# Nanobody design against mouse FKBP7

The target was the PPIase FKBP-type domain of mouse peptidyl-prolyl cis-trans isomerase FKBP7.

Target sequence: GDLLNAHYDGYLAKDGSKFYCSRTQDEGHPKWFVLGVGHVIKGLDIAMMDMCPGEKRKVIIPPSFAYGKEGYAEGKIPPNATLMFEIELYAVT

Starting nanobody (numbered sequentially, as is the target): QVQLQESGGGLVQAGGSLRLSCAASGSISSTDYTTWYRQAPGKQREWVATMLPNGRLTYASSVEGRFTLSRDNAKNTVYLQMNSLKPEDTAVYYCNLGDMFEQYWGQGTQVTVSS

Structure prediction before any mutation:
Amino acid sequence: GDLLNAHYDGYLAKDGSKFYCSRTQDEGHPKWFVLGVGHVIKGLDIAMMDMCPGEKRKVIIPPSFAYGKEGYAEGKIPPNATLMFEIELYAVT
Amino acid sequence: QVQLQESGGGLVQAGGSLRLSCAASGSISSTDYTTWYRQAPGKQREWVATMLPNGRLTYASSVEGRFTLSRDNAKNTVYLQMNSLKPEDTAVYYCNLGDMFEQYWGQGTQVTVSS
Repeated sequence: GDLLNAHYDGYLAKDGSKFYCSRTQDEGHPKWFVLGVGHVIKGLDIAMMDMCPGEKRKVIIPPSFAYGKEGYAEGKIPPNATLMFEIELYAVT
Repeated sequence: QVQLQESGGGLVQAGGSLRLSCAASGSISSTDYTTWYRQAPGKQREWVATMLPNGRLTYASSVEGRFTLSRDNAKNTVYLQMNSLKPEDTAVYYCNLGDMFEQYWGQGTQVTVSS
């Protein structure tokens, strides 16, 4: 239930293409979300559970912990895609 | 592309009830969740409750048992029923809708609980 403040970038592991950058949004402010309540995909909940403020982490997330067979946004993330995220955690409150 | 309109705030005595509404218009994704946050002057933003797209509900421990989420799909509206209100519930309540990539915020609605 912790409230986290982080930046993250998302990539398709298959070809390295970047599909998301949090830094280009909200005047560059890090995103706020709650851990463990479904605000982020399961792979990110697990990855961030033991991160400390100031930590940077690169994680590979299989589709079963991401968007599975359905994908996201009509193929922006294809079905059965493995994802890579680069995460920078700023705060835990 | 999504607009949120919050309503239902006001002044109420301790022990009373209010129901907040978060009405959404525009293109809503099947991955969108709805979250209520609150913020009192000089304090950090606090998570209150989340309704997941599949209808699963989660609550902060400070409000569990007193606050209840529900929805009216025909109106694209999520409700926060707040019972047994306490002065410490006084805050601006914000509705947030979206997913981890794209989120939308309402303007906030003031809730003031007098002793």

All structures and binding effects here came from model predictions, and experiments might show otherwise.

## CDR3 and the target's aromatic cluster

The first candidate carried binder mutations F101Y and E102R, and predicted binding was improved. Like the phenylalanine before it, Y101 lay against target F19, Y20, Y67 and Y72, with a backbone hydrogen bond to Y20. It gave up target I77 and F85 but gained a hydrogen bond to Y67, so a hydroxyl may suit this cluster of rings. Position 102 had no lasting contact either way. Both mutations entered the running best.

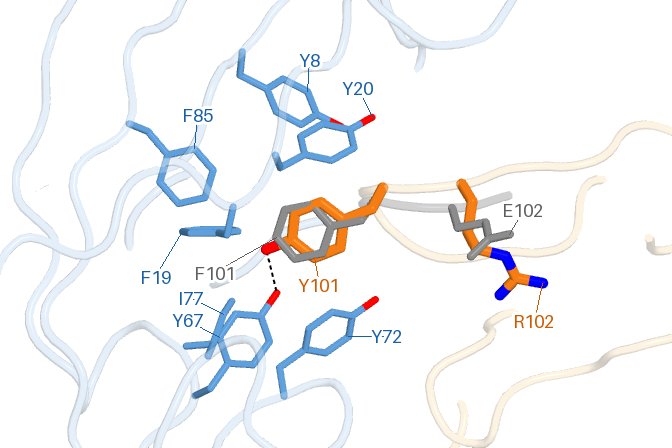
F101Y and E102R with target F19, Y20, Y67 and Y72, showing old side chains in gray, new ones in orange and target residues in blue. These views use one predicted model apiece and draw its polar contacts as dashes; only those that persist from model to model count as bonds in the text.

Pairing T50G in CDR2 with D99H in CDR3 was predicted to be very harmful. Binder T50 had hydrogen-bonded to target H39, and D99 to target Y72. The candidate could not be placed reliably on the target, perhaps because both polar anchors were disturbed.

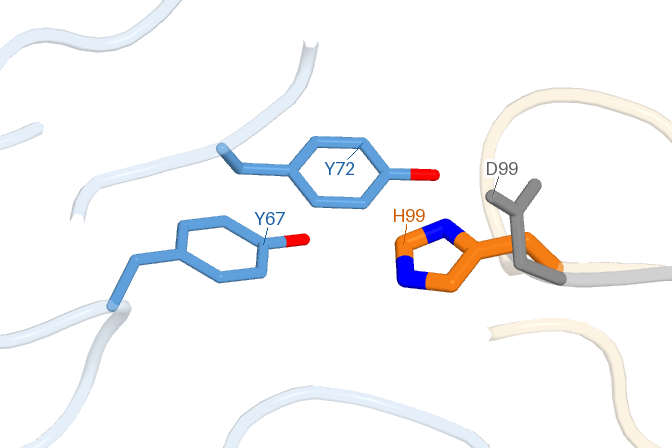
D99H with target Y67 and Y72.

## The target's V37–H39 loop and the CDRs

With Y33F, L52F, T58K and D99N, predicted binding was improved. In CDR2, L52 had reached only target G38, whereas the broader F52 ring covered V37, G38 and H39. In CDR1, binder F33 still rested on H39 but lost the tyrosine's hydrogen bond to its backbone. Position 58 still grazed target V37, and N99 merely brushed Y72, without the aspartate's hydrogen bond. In the binder's framework, Y37 newly met target L3, while R45 met W32 and bonded to T93 through a backbone hydrogen bond. The wider packing may have outweighed the lost bonds. All four mutations joined the running best.

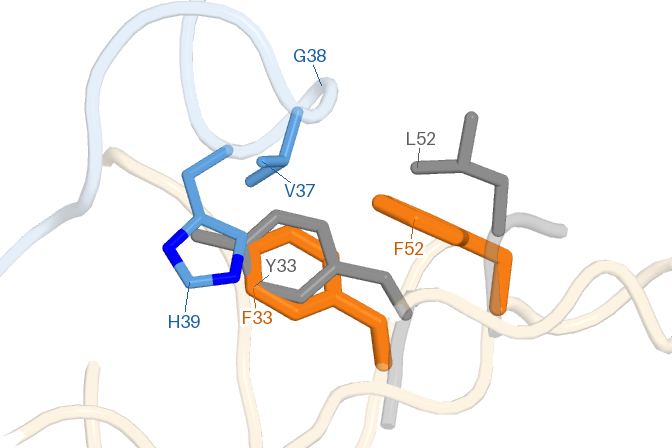
L52F and Y33F with target V37, G38 and H39.

Predicted binding was sharply reduced by F33R, T50Q, N99G and Y101K, which left no dependable pose. Binder F33 and T50 had engaged target H39, N99 had brushed Y72, and Y101 had sat in the aromatic cluster. Flexible, charged side chains were probably poor substitutes for the two rings.

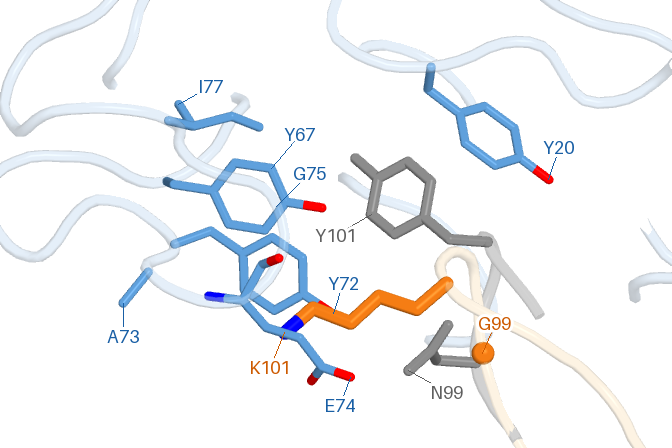
Y101K and N99G laid onto the earlier design's pose, with target Y20, Y67 and Y72.

The combination of F33D, T50I, F52L and Y101F was predicted to be harmful. I50 traded the hydrogen bond to target H39 for packing against V34, V37 and H39, while D33 and L52 only skimmed the loop. F101 kept its aromatic neighbors but lost the bond to target Y67. Binder N99 and W47 gained hydrogen bonds, but Q103 lost contact with target D26 and K31. Thinner coverage of the loop may have contributed to the decline.

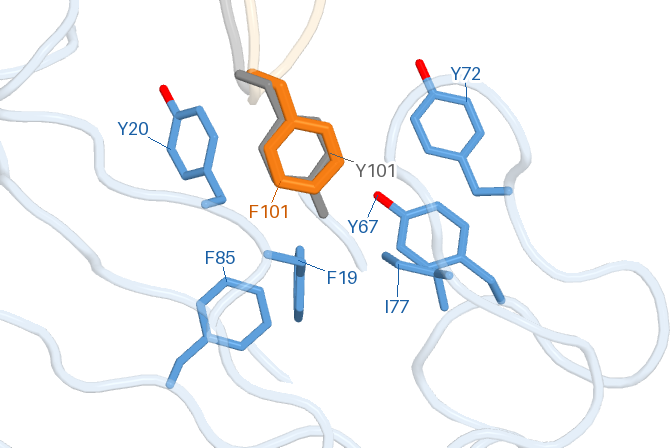
Y101F with target F19, Y20, Y67 and Y72.

F52D together with Y101E greatly reduced predicted binding. D52 no longer held the target loop at all. E101 hydrogen-bonded to target Y20, Q25 and Y72 but stopped packing against F19 and Y67. These polar links apparently could not make up for two missing rings.

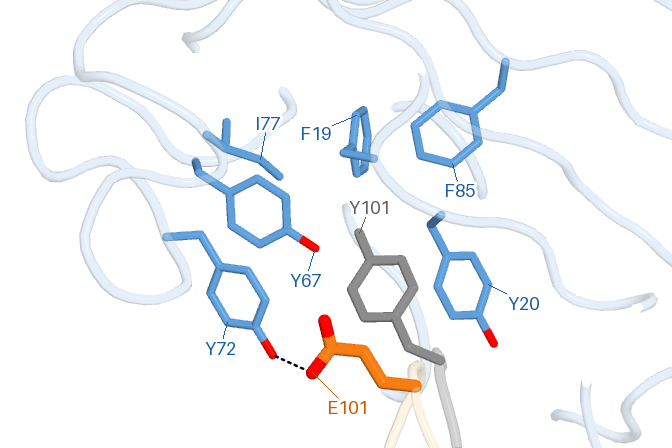
Y101E with target F19, Y20, Y67 and Y72.

The next candidate, with F33M, T35F, F52Y and Y101F, was predicted to be very harmful to binding. Binder M33 contacted target G38 instead of H39, Y52 hardly reached the loop, and F101 left Y67. In CDR1, F35 lay against target V37 and H39, but the hydrogen bonds from positions 35 and 50 to H39 were gone, as were binder R45's contacts with W32 and T93. Although N99 and M100 gained bonds, the bulkier ring at 35 may have crowded a site suited to small polar residues.

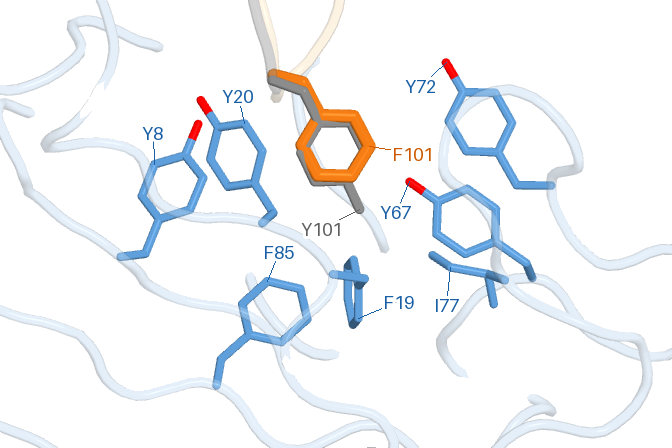
Y101F with target F19, Y20, Y67 and Y72.

For S29Y with F52Y, predicted binding was again much reduced, and the model found no trustworthy placement. S29 in CDR1 had hydrogen-bonded to target E74, and F52 had covered V37, G38 and H39. Either enlargement could have upset the fit.

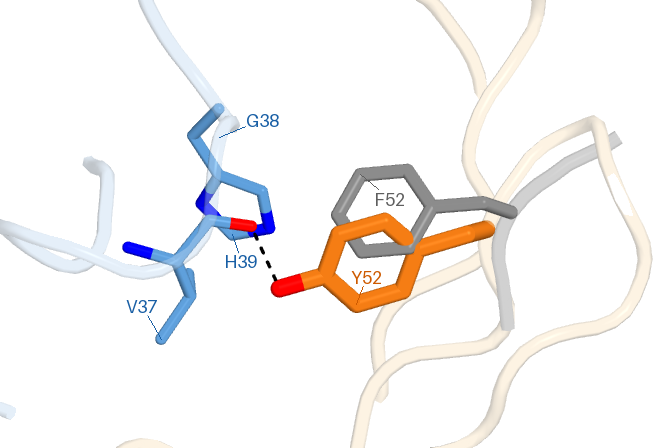
F52Y with target V37, G38 and H39.

## The pocket around target Y8 and its surroundings

T31D, D32Y, M100E and Y101F were jointly predicted to be harmful. M100 in CDR3 had filled a pocket lined by target Y8, V40, I41, L44 and F85. E100 kept the backbone bond to Y8 and added a hydrogen bond to Y67, but packed only against V40, and burying a carboxylate there was probably costly. F101 lost its bond to Y67 while reaching F85. Binder D31 and N99 gained hydrogen bonds to target Y72, and position 32 stayed out of contact.

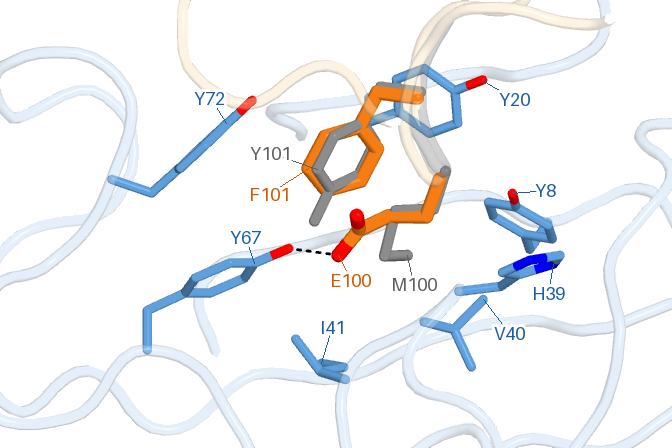
Y101F and M100E with target Y8, V40, I41 and Y67.

Introducing F33P, Y101F and R102E reduced predicted binding severely, with no reliable pose. Binder F33 had rested on target H39, Y101 had bonded to Y67, and R102 had only grazed D26, K31 and E74. The starting design had already contained F101 and E102, which made proline a plausible culprit, since it removes the ring and constrains the backbone.

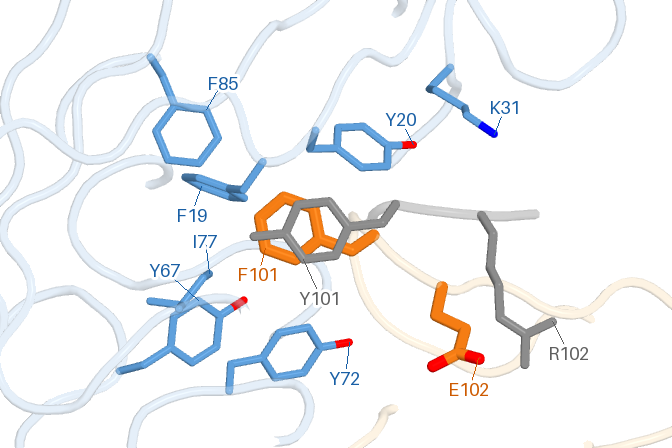
Y101F and R102E with target Y20, K31, Y67 and Y72.

The pair F52Y and Y101F was predicted to be strongly harmful. Y52 hydrogen-bonded to the backbone of target V37 but left G38 and H39. F101 kept its packing without the Y67 bond, and binder Q103 lost its bond to target D26. Every candidate containing Y52 had fared much worse, hinting that a hydroxyl fitted poorly there, though it was never tested alone.

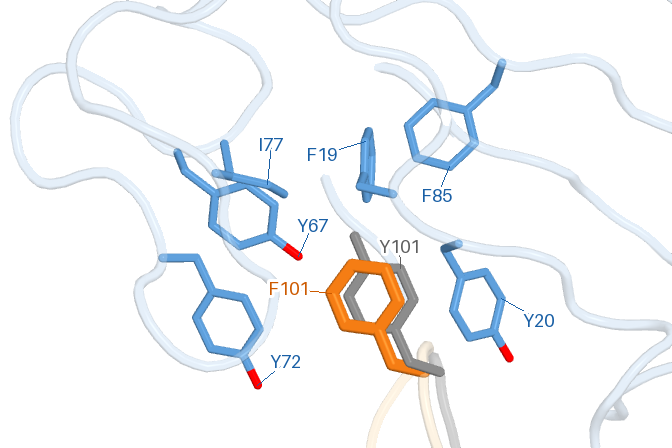
Y101F with target F19, Y20, Y67 and Y72.

S29G, T31L, F33I and R102G left predicted binding greatly reduced and the pose uncertain. They removed the serine that bonded to target E74 and the ring that lay on H39, and altered light contacts at binder positions 31 and 102. The two glycines may also have loosened the binder's loops.

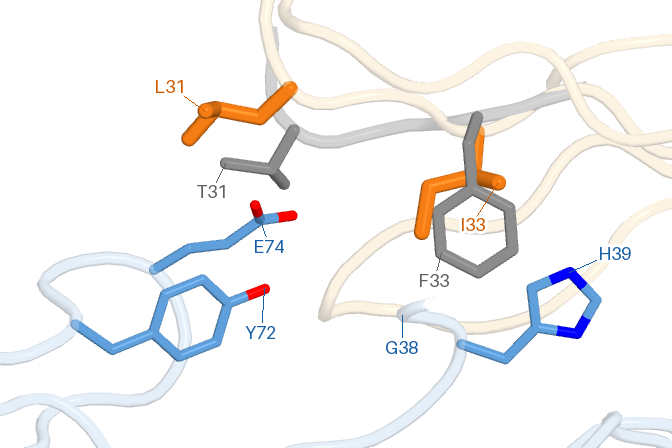
F33I and T31L laid onto the earlier design's pose, with target G38, H39, Y72 and E74.

A large reduction in predicted binding followed F33Y, M100E, Y101F and Q103R. Binder Y33 regained the bond to the backbone of target H39, but E100 again lost most of the pocket packing, and F101 lacked the Y67 bond. In CDR3, R103 kept glutamine's hydrogen bond to the backbone of target W32 but lost D26 and K31. A poorly filled pocket was again a likely contributor.

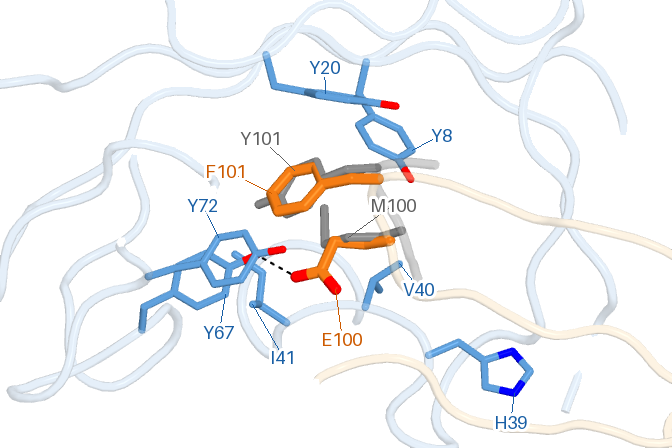
Y101F and M100E with target Y8, V40, I41 and Y67.

The set S29T, M100L and R102Q was predicted to be very harmful. L100 still occupied the pocket, exchanging target V40 for Y67, while neighboring Y101 lost both its packing and its hydrogen bond with Y67. T29 lost serine's bond to target E74, and Q102 only skimmed Y20 and Q25. Branched leucine may have fitted less well than flexible methionine, but its effect was not isolated.

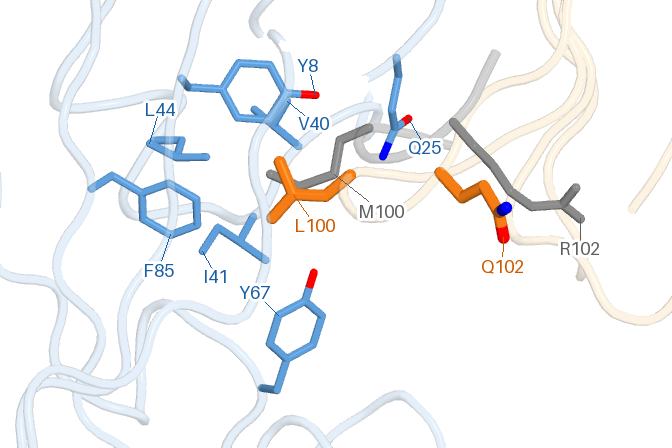
M100L and R102Q with target Y8, Q25, V40 and Y67.

## Around target Y72 and W32

With T31D, D32Y and R102T, predicted binding was improved. Where T31 had only brushed target Y72 and E74, D31 hydrogen-bonded to Y72, and binder N99 also gained a bond to that tyrosine. Neither Y32 nor T102 made lasting contact, and Q103 lost its bond to target D26. Firmer anchoring of Y72 may explain the gain. The same CDR1 pair had appeared in the weaker candidate with M100E and Y101F, suggesting that those CDR3 mutations had been a liability. All three new mutations passed into the running best.

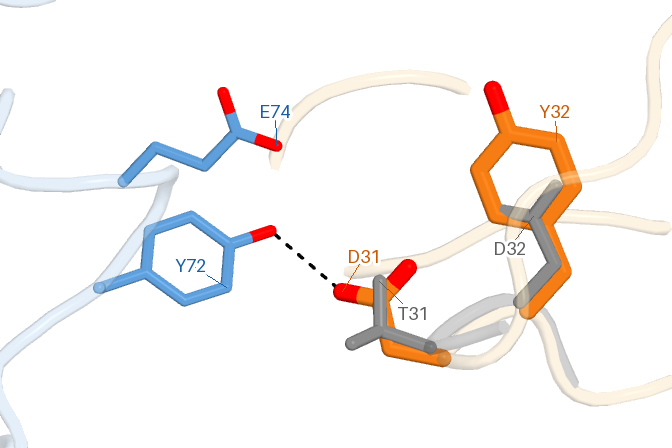
T31D and D32Y with target Y72 and E74.

D31N, Y101N and Q103W were predicted to be highly harmful, and no credible pose emerged. Binder D31 had bonded to target Y72, Y101 had occupied the aromatic cluster, and Q103 had engaged K31 and the W32 backbone. Losing the ring at 101 probably mattered, although tryptophan's bulk could also have interfered.

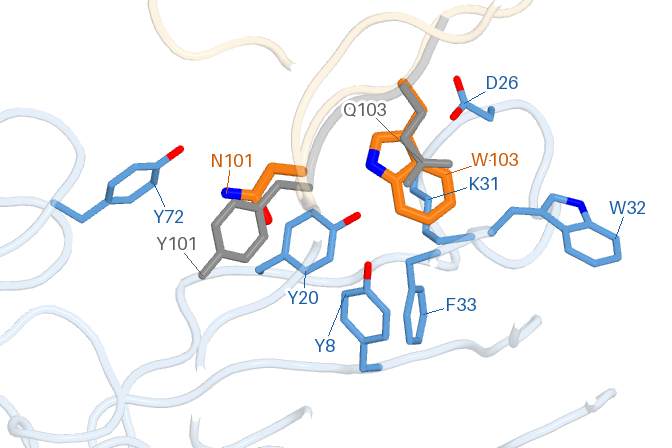
Y101N and Q103W laid onto the earlier design's pose, with target Y20, K31, W32 and Y72.

## What the predictions favored

The best design overall differed from the start by T31D, D32Y, Y33F, L52F, T58K, D99N, F101Y and E102T. Its predicted binding was greatly improved, and its interface was modelled with confidence.

Final nanobody: QVQLQESGGGLVQAGGSLRLSCAASGSISSDYFTTWYRQAPGKQREWVATMFPNGRLKYASSVEGRFTLSRDNAKNTVYLQMNSLKPEDTAVYYCNLGNMYTQYWGQGTQVTVSS

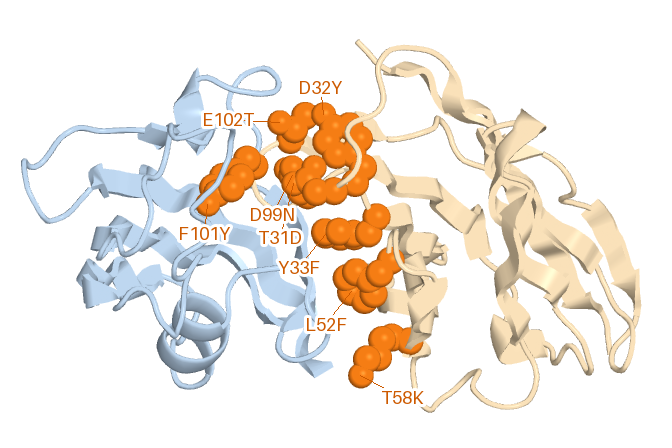
The final complex, with the target in pale blue, the binder in pale orange and side chains that differ from the start as orange spheres.

Because mutations came in groups, the preferences at single positions remained inferences. In CDR3, the predictions favored methionine at 100 for the target's hydrophobic Y8 pocket, and tyrosine at 101 to pack among the aromatic residues and hydrogen-bond to Y67. The target's V37–H39 loop was best served by phenylalanines at binder positions 33 and 52, with small threonines at 35 and 50 bonding to H39. Target Y72 suited short hydrogen-bonding partners, binder D31 and N99.

Binder Q103 and framework residues Y37, Q44, R45, W47 and W105 extended the interface across target L3, K31, W32, V34, V37 and T93. Binder positions 32, 58 and 102 made little direct contact. The predictions argued against charge at binder positions 100 and 101, non-aromatic residues at 33 and 101, tyrosine or aspartate at 52, and replacing the threonines that held target H39.